Side-chain swaps in a nanobody directed at a cupin domain-containing protein

The target is a cupin domain-containing protein from a Deltaproteobacteria bacterium.

Target sequence: MNTTAAARAQENETPKAQLFSLKTPYMQQGRVTQLVAETPNMRIHTKINAEGGENELHTHLAEDHSFIVLEGEMTVFDEKGNQMVVKPYQGVLLPKGAYYRYLNTGDGNLVVLRIGAGVPNKPKAGEPKRIRPDGREILGGSVENKTVPPIEMPGKFFAESAG

Starting nanobody, numbered sequentially rather than by an antibody scheme: QVQLQESGGGLVQAGGSLRLSCAASGNTLSTYRTGWYRQAPGKEREFVAAIRSDGSTSYADSVKGRFTISRDNAKNTVYLQMNSLKPEDTAVYYCASRGGLYWGQGTQVTVSS

Backbone model:
Amino acid sequence: MNTTAAARAQENETPKAQLFSLKTPYMQQGRVTQLVAETPNMRIHTKINAEGGENELHTHLAEDHSFIVLEGEMTVFDEKGNQMVVKPYQGVLLPKGAYYRYLNTGDGNLVVLRIGAGVPNKPKAGEPKRIRPDGREILGGSVENKTVPPIEMPGKFFAESAG
Amino acid sequence: QVQLQESGGGLVQAGGSLRLSCAASGNTLSTYRTGWYRQAPGKEREFVAAIRSDGSTSYADSVKGRFTISRDNAKNTVYLQMNSLKPEDTAVYYCASRGGLYWGQGTQVTVSS
């Protein structure tokens, strides 16, 4: 058999739907970021912030980024310090290249559905994924936890469903 | 124009006590989460304590059992009672409203051995 024919047969498999859940631990302090679904073009996370979950100002070069507030209140700042308050069931769309940071400005935990998308969802060759206004790259993991160690509320979950 | 003013800092010996105050104008502290943060020289600012609109509180592990956050709604003021102070508590203490949307100027606490 021709290896080209076998490779084409494997490439023609039907993509499958993905069921995902937003079940995510509530936080006593810091924040959690939980990947719940992804494709090469899209990533979906639940993010929950308690105390001290501040991020520094940054942008994504290859990904449109959005937040939908499910619980609490989020305030988004641009590079000039302009503010946008996002309440439950409101969202903010941050096109690639837009600078932002956000704070949990509500009374308790902030629960956010985060959706990132691009075609493709990757930077051009030689470009970083995320940058500061001065052009230096930001590594997501270190930024997410730099101010307060995360501590989960024991046994408390957003979207805790029967099952 | 929200303004937060801290007071009550100073020099104290280890084992001593201080009470910090955060008086607010331009917003009502009982409606929003208010917190205390601190920053020692050469270190990142860290969370200390918060009080929410319903009166519930949160504390960093390093201060639990020694520090108490409270609020006087009539005076629009949040307090931090600091007992059993240690040299490690030496820092500038900041009051913040709404998770850090508004900050005070800070008050110095110095704990000597």

All structures and binding changes described here are computed predictions, not measurements.

The first candidate combines T31S and R33T in CDR1. Thr31 has no stable contact, whereas Arg33 forms a salt bridge with target Glu51 and hydrogen-bonds to the backbone of target Asn104 and Gly106. Computed binding goes down sharply. No reliable pose emerges, probably because threonine lacks arginine's reach and charge.

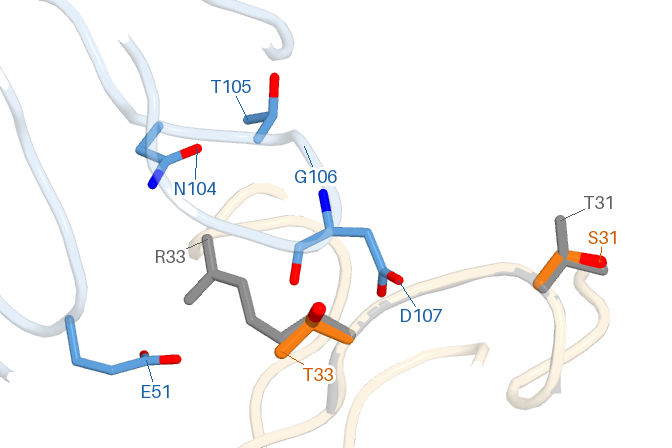
R33T and T31S overlaid on the earlier pose near target Glu51 and Asn104 to Asp107, with old side chains gray, new ones orange and target residues blue. The close-ups each come from a single predicted structure, whose polar contacts are dashed; some don't hold up in repeat predictions, and the text doesn't count them.

R98N and G100F alter CDR3, where Arg98 pairs with target Glu73 and Gly100 grazes target Leu103. The calculation strongly disfavors this candidate. Its placement is uncertain; a lost salt bridge or crowding by phenylalanine could be responsible.

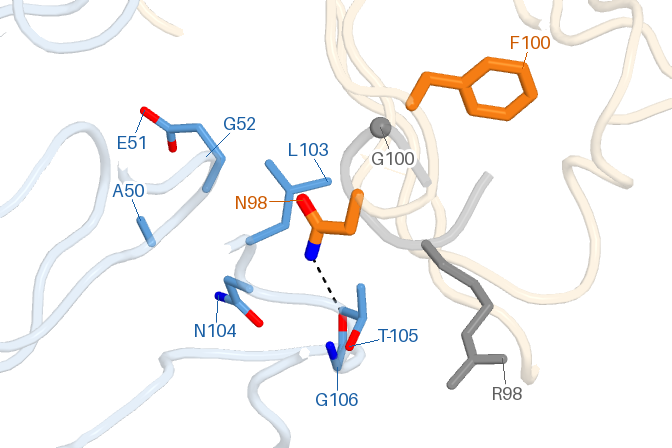
R98N and G100F beside target Glu51 and Leu103 to Gly106.

T31S is next paired with T57A, replacing threonines that make no consistent target contact. This candidate comes out ahead in the prediction and becomes the current lead. Ser31 just brushes target Asp107 and Ala57 has no lasting contact, which leaves the gain unexplained.

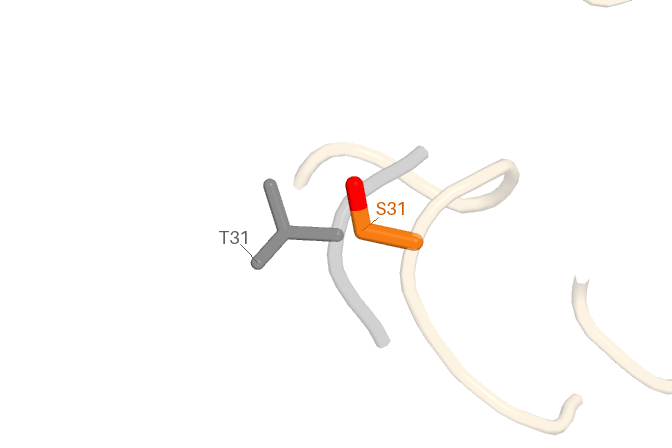
T31S, with no target residue close enough to draw.

In CDR2, S56T and Y59G replace a serine with no settled contact and a tyrosine that skims target Gln29. Computed binding goes up substantially, and both swaps join the current lead. Their own contacts hardly change, but binder Arg52 now rests against target Gly108. Glycine's flexibility may let the loop settle differently, although neither swap is tested alone.

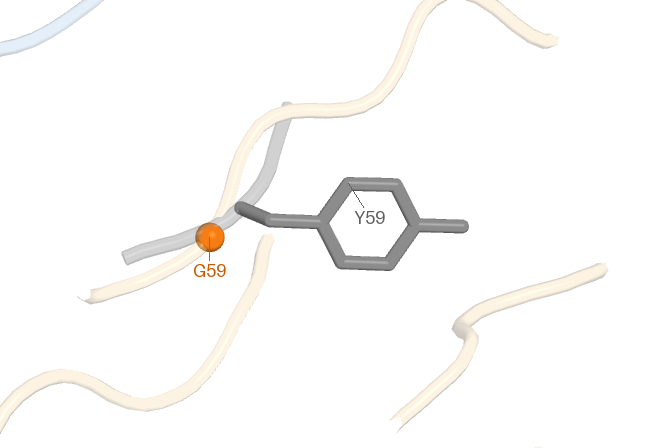
Y59G, with no target residue near enough to show.

R33Y and A50S change the nanobody's arginine and alanine that both lie against target Glu51. The candidate falls far behind in the prediction. It has no dependable pose, plausibly because tyrosine cannot supply the positive charge that suits this acidic patch.

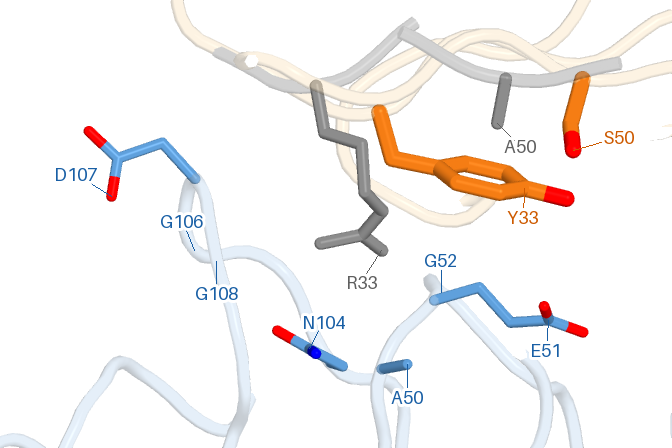
R33Y and A50S near target Glu51, Asn104 and Asp107.

Another candidate couples R33Y, at the Glu51 salt bridge, with L101I, whose leucine sits against target Phe77 and Thr105. It is heavily disfavored by the calculation. The pose is again unresolved, and the shared loss of Arg33 is the simplest explanation.

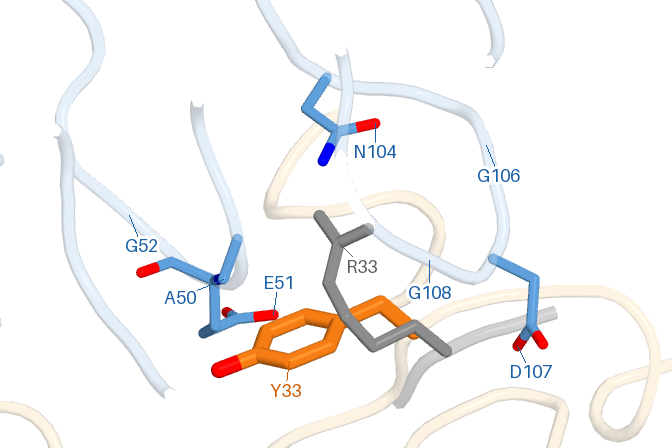
R33Y overlaid on the earlier pose near target Glu51, Asn104 and Asp107.

R98S and G99Y replace the arginine that engages target Glu73 and Thr105, and a glycine lightly touching target Glu51, Leu103 and Asn104. Computed binding goes down steeply. No clear pose forms: serine cannot keep the salt bridge, and tyrosine may not fit where glycine sat.

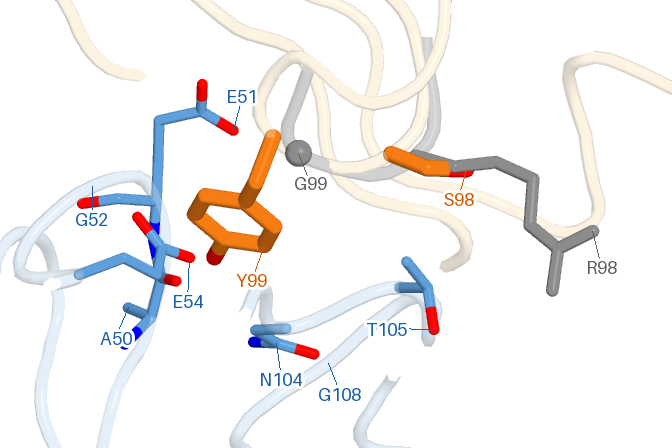
G99Y and R98S overlaid on the earlier pose near target Glu51, Asn104 and Thr105.

With R52T and L101N, the affected contacts are Arg52 against target Gly108 and Leu101 against target Phe77 and Thr105. The prediction puts this candidate far behind, without a trustworthy pose. Polar asparagine is probably a poor partner for the phenylalanine ring, though shortening Arg52 may also matter.

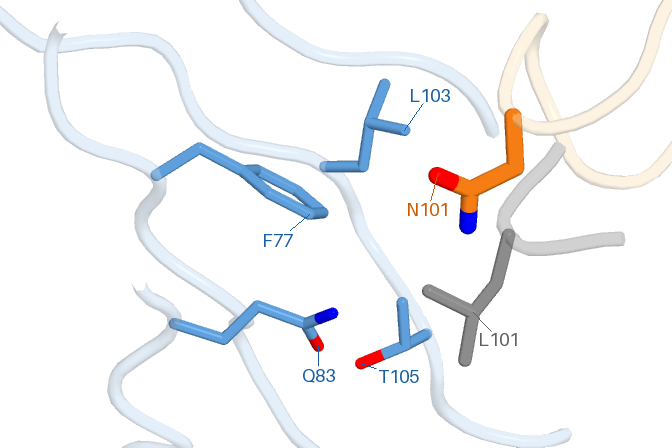
L101N beside target Phe77, Gln83, Leu103 and Thr105.

S53P and G99D change a serine that hydrogen-bonds to target Asp107 through both backbone and side chain, and the glycine beside target Glu51. The calculation strongly disfavors the pair and cannot place the nanobody reliably. Proline has no hydrogen-bond donor, and aspartate may be repelled by Glu51.

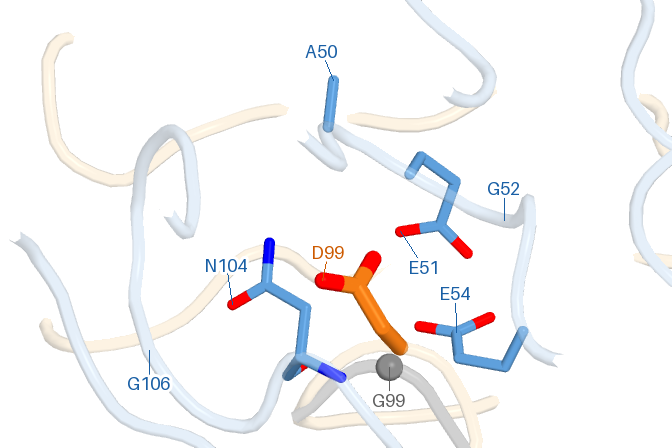
G99D overlaid on the earlier pose near target Glu51, Glu54 and Asn104.

S31T and A57T restore the original threonines, where Ser31 brushes target Asp107 and Ala57 lacks a steady partner. Computed binding goes down by a wide margin. Contacts at both positions are unchanged, while binder Arg52 moves from target Gly108 to Asp107. This agrees with the earlier gain from the opposite swaps and suggests an indirect effect.

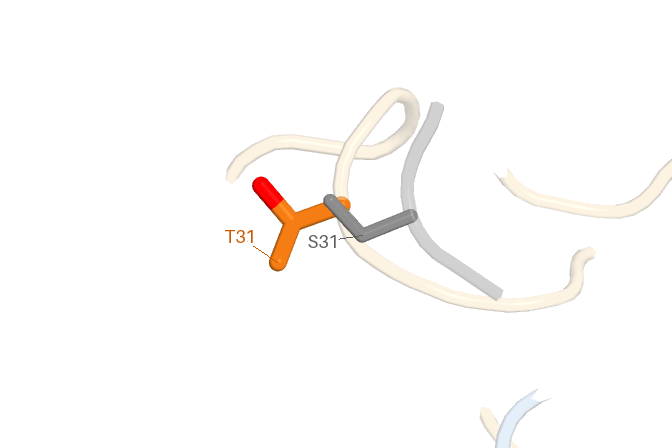
S31T, with no target residue within drawing range.

G35N and S58Q enlarge a glycine that grazes target Glu51 and a serine that grazes target Gln28 and Gln29. The candidate comes out well behind in the prediction. Gln58 gains a hydrogen bond to the backbone of target Gln28, but binder Tyr37 loses its hydrogen bond to Glu51, and binder Ala50 and Arg52 lose packing. Asn35 may crowd the space around Glu51.

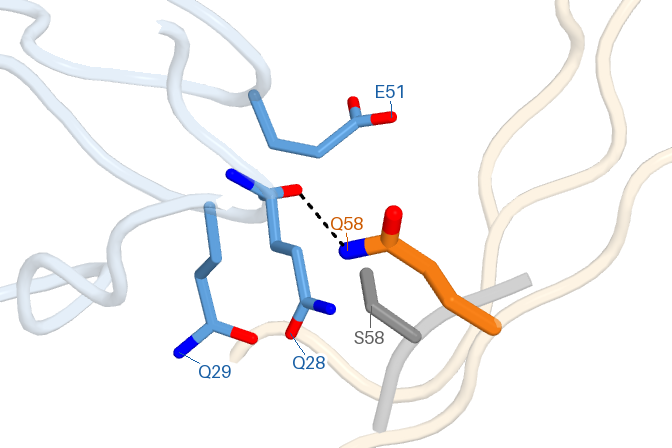
S58Q near target Gln28, Gln29 and Glu51.

S31L and G99P act on the serine near target Asp107 and the glycine near target Glu51, Leu103 and Asn104. Computed binding goes down greatly, leaving no credible pose. Leucine may be too bulky, or proline may distort CDR3.

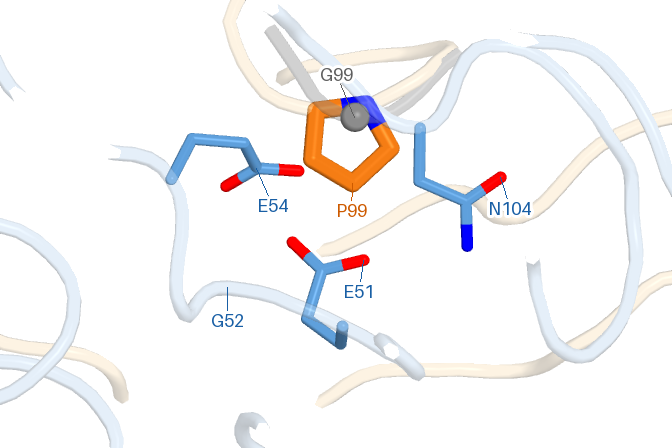
G99P overlaid on the earlier pose near target Glu51, Gly52 and Asn104.

A50Y and S58A replace the nanobody's alanine against target Glu51 and its serine at the edge of target Gln28 and Gln29. The calculation favors this candidate, which becomes the current lead. Tyr50 retains the Glu51 packing and hydrogen-bonds to the backbone of Gln28, against which Ala58 now rests. Binder Arg33 gives up packing on Glu51 and Asp107 but adds hydrogen bonds to target Asn104 and the backbone of target Ala50. The small Ala58 may leave room for tyrosine to span Glu51 and Gln28.

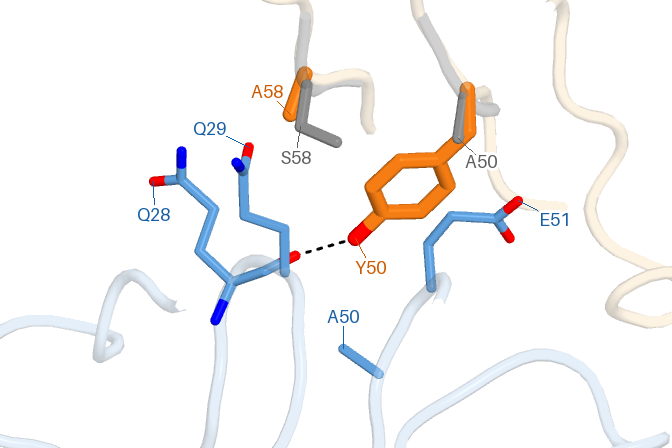
A50Y and S58A beside target Gln28, Gln29, Ala50 and Glu51.

Y32L and Y50L replace tyrosines, the first lightly touching target Thr105 to Asp107 and the second linking target Gln28 and Glu51. Computed binding goes down. Leu32 grazes only Asp107, and Leu50 still packs against Glu51 but cannot hydrogen-bond to Gln28. Binder Arg33 also loses its newly gained bonds. This is consistent with a role for the Tyr50 hydroxyl, though Y32L may contribute.

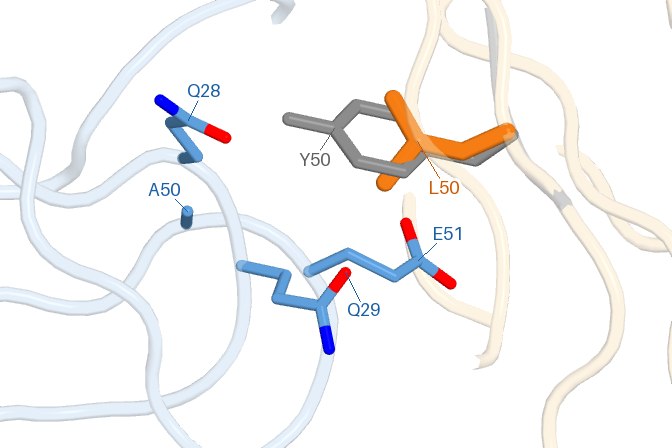
Y50L beside target Gln28, Gln29, Ala50 and Glu51.

Y32K and R52H change the same lightly touching Tyr32 and an arginine that now forms a salt bridge with target Asp107. This candidate is strongly disfavored by the calculation. The pose shifts, with His52 against target Gln29 and Lys32 only skimming Asp107, and binder Arg33 again loses its newer bonds. Histidine, shorter and mostly uncharged, probably cannot hold Asp107 as arginine does.

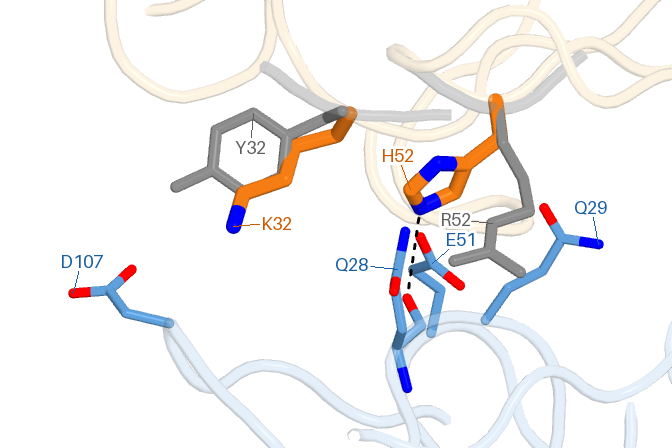
R52H and Y32K near target Gln28, Gln29, Glu51 and Asp107, with the old binder overlaid on the new pose.

The best design overall carries T31S, A50Y, S56T, T57A, S58A and Y59G. It has a confidently modelled interface and comes out far ahead of the starting nanobody in the prediction.

Final sequence: QVQLQESGGGLVQAGGSLRLSCAASGNTLSSYRTGWYRQAPGKEREFVAYIRSDGTAAGADSVKGRFTISRDNAKNTVYLQMNSLKPEDTAVYYCASRGGLYWGQGTQVTVSS

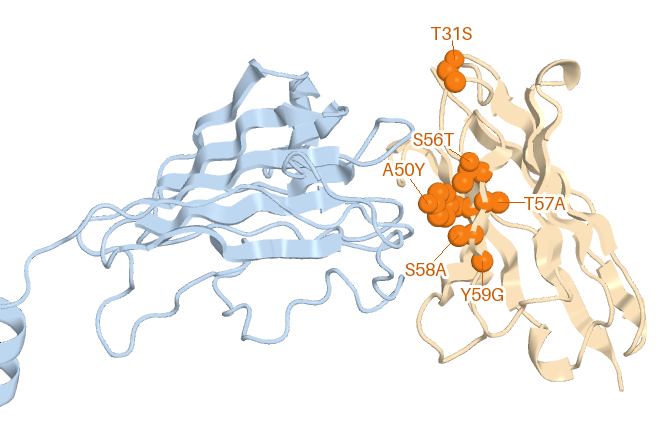
The final complex, with the target pale blue, the nanobody pale orange and side chains that differ from the start as orange spheres.

Against this target, the predictions favor long, positively charged side chains facing its acidic residues: binder Arg33 at Glu51, Arg98 at Glu73 and Arg52 at Asp107. Hydrogen-bond donors reinforce them, with binder Ser53 at target Asp107, Tyr37 at Glu51 and Tyr50 at the Gln28 backbone. Nonpolar packing comes from binder Leu101 on target Phe77 and Thr105, and from framework Tyr37 and Phe47 on target Thr147 and Val148.

The calculation also prefers designs with small residues at binder positions 31, 57, 58 and 59, and with glycine kept at 35, 99 and 100. It argues against replacing the three arginines, adding bulk or negative charge beside target Glu51 at binder positions 35 or 99, and placing proline at 53 or 99. Because every candidate changes two residues, these preferences for individual positions remain inferences.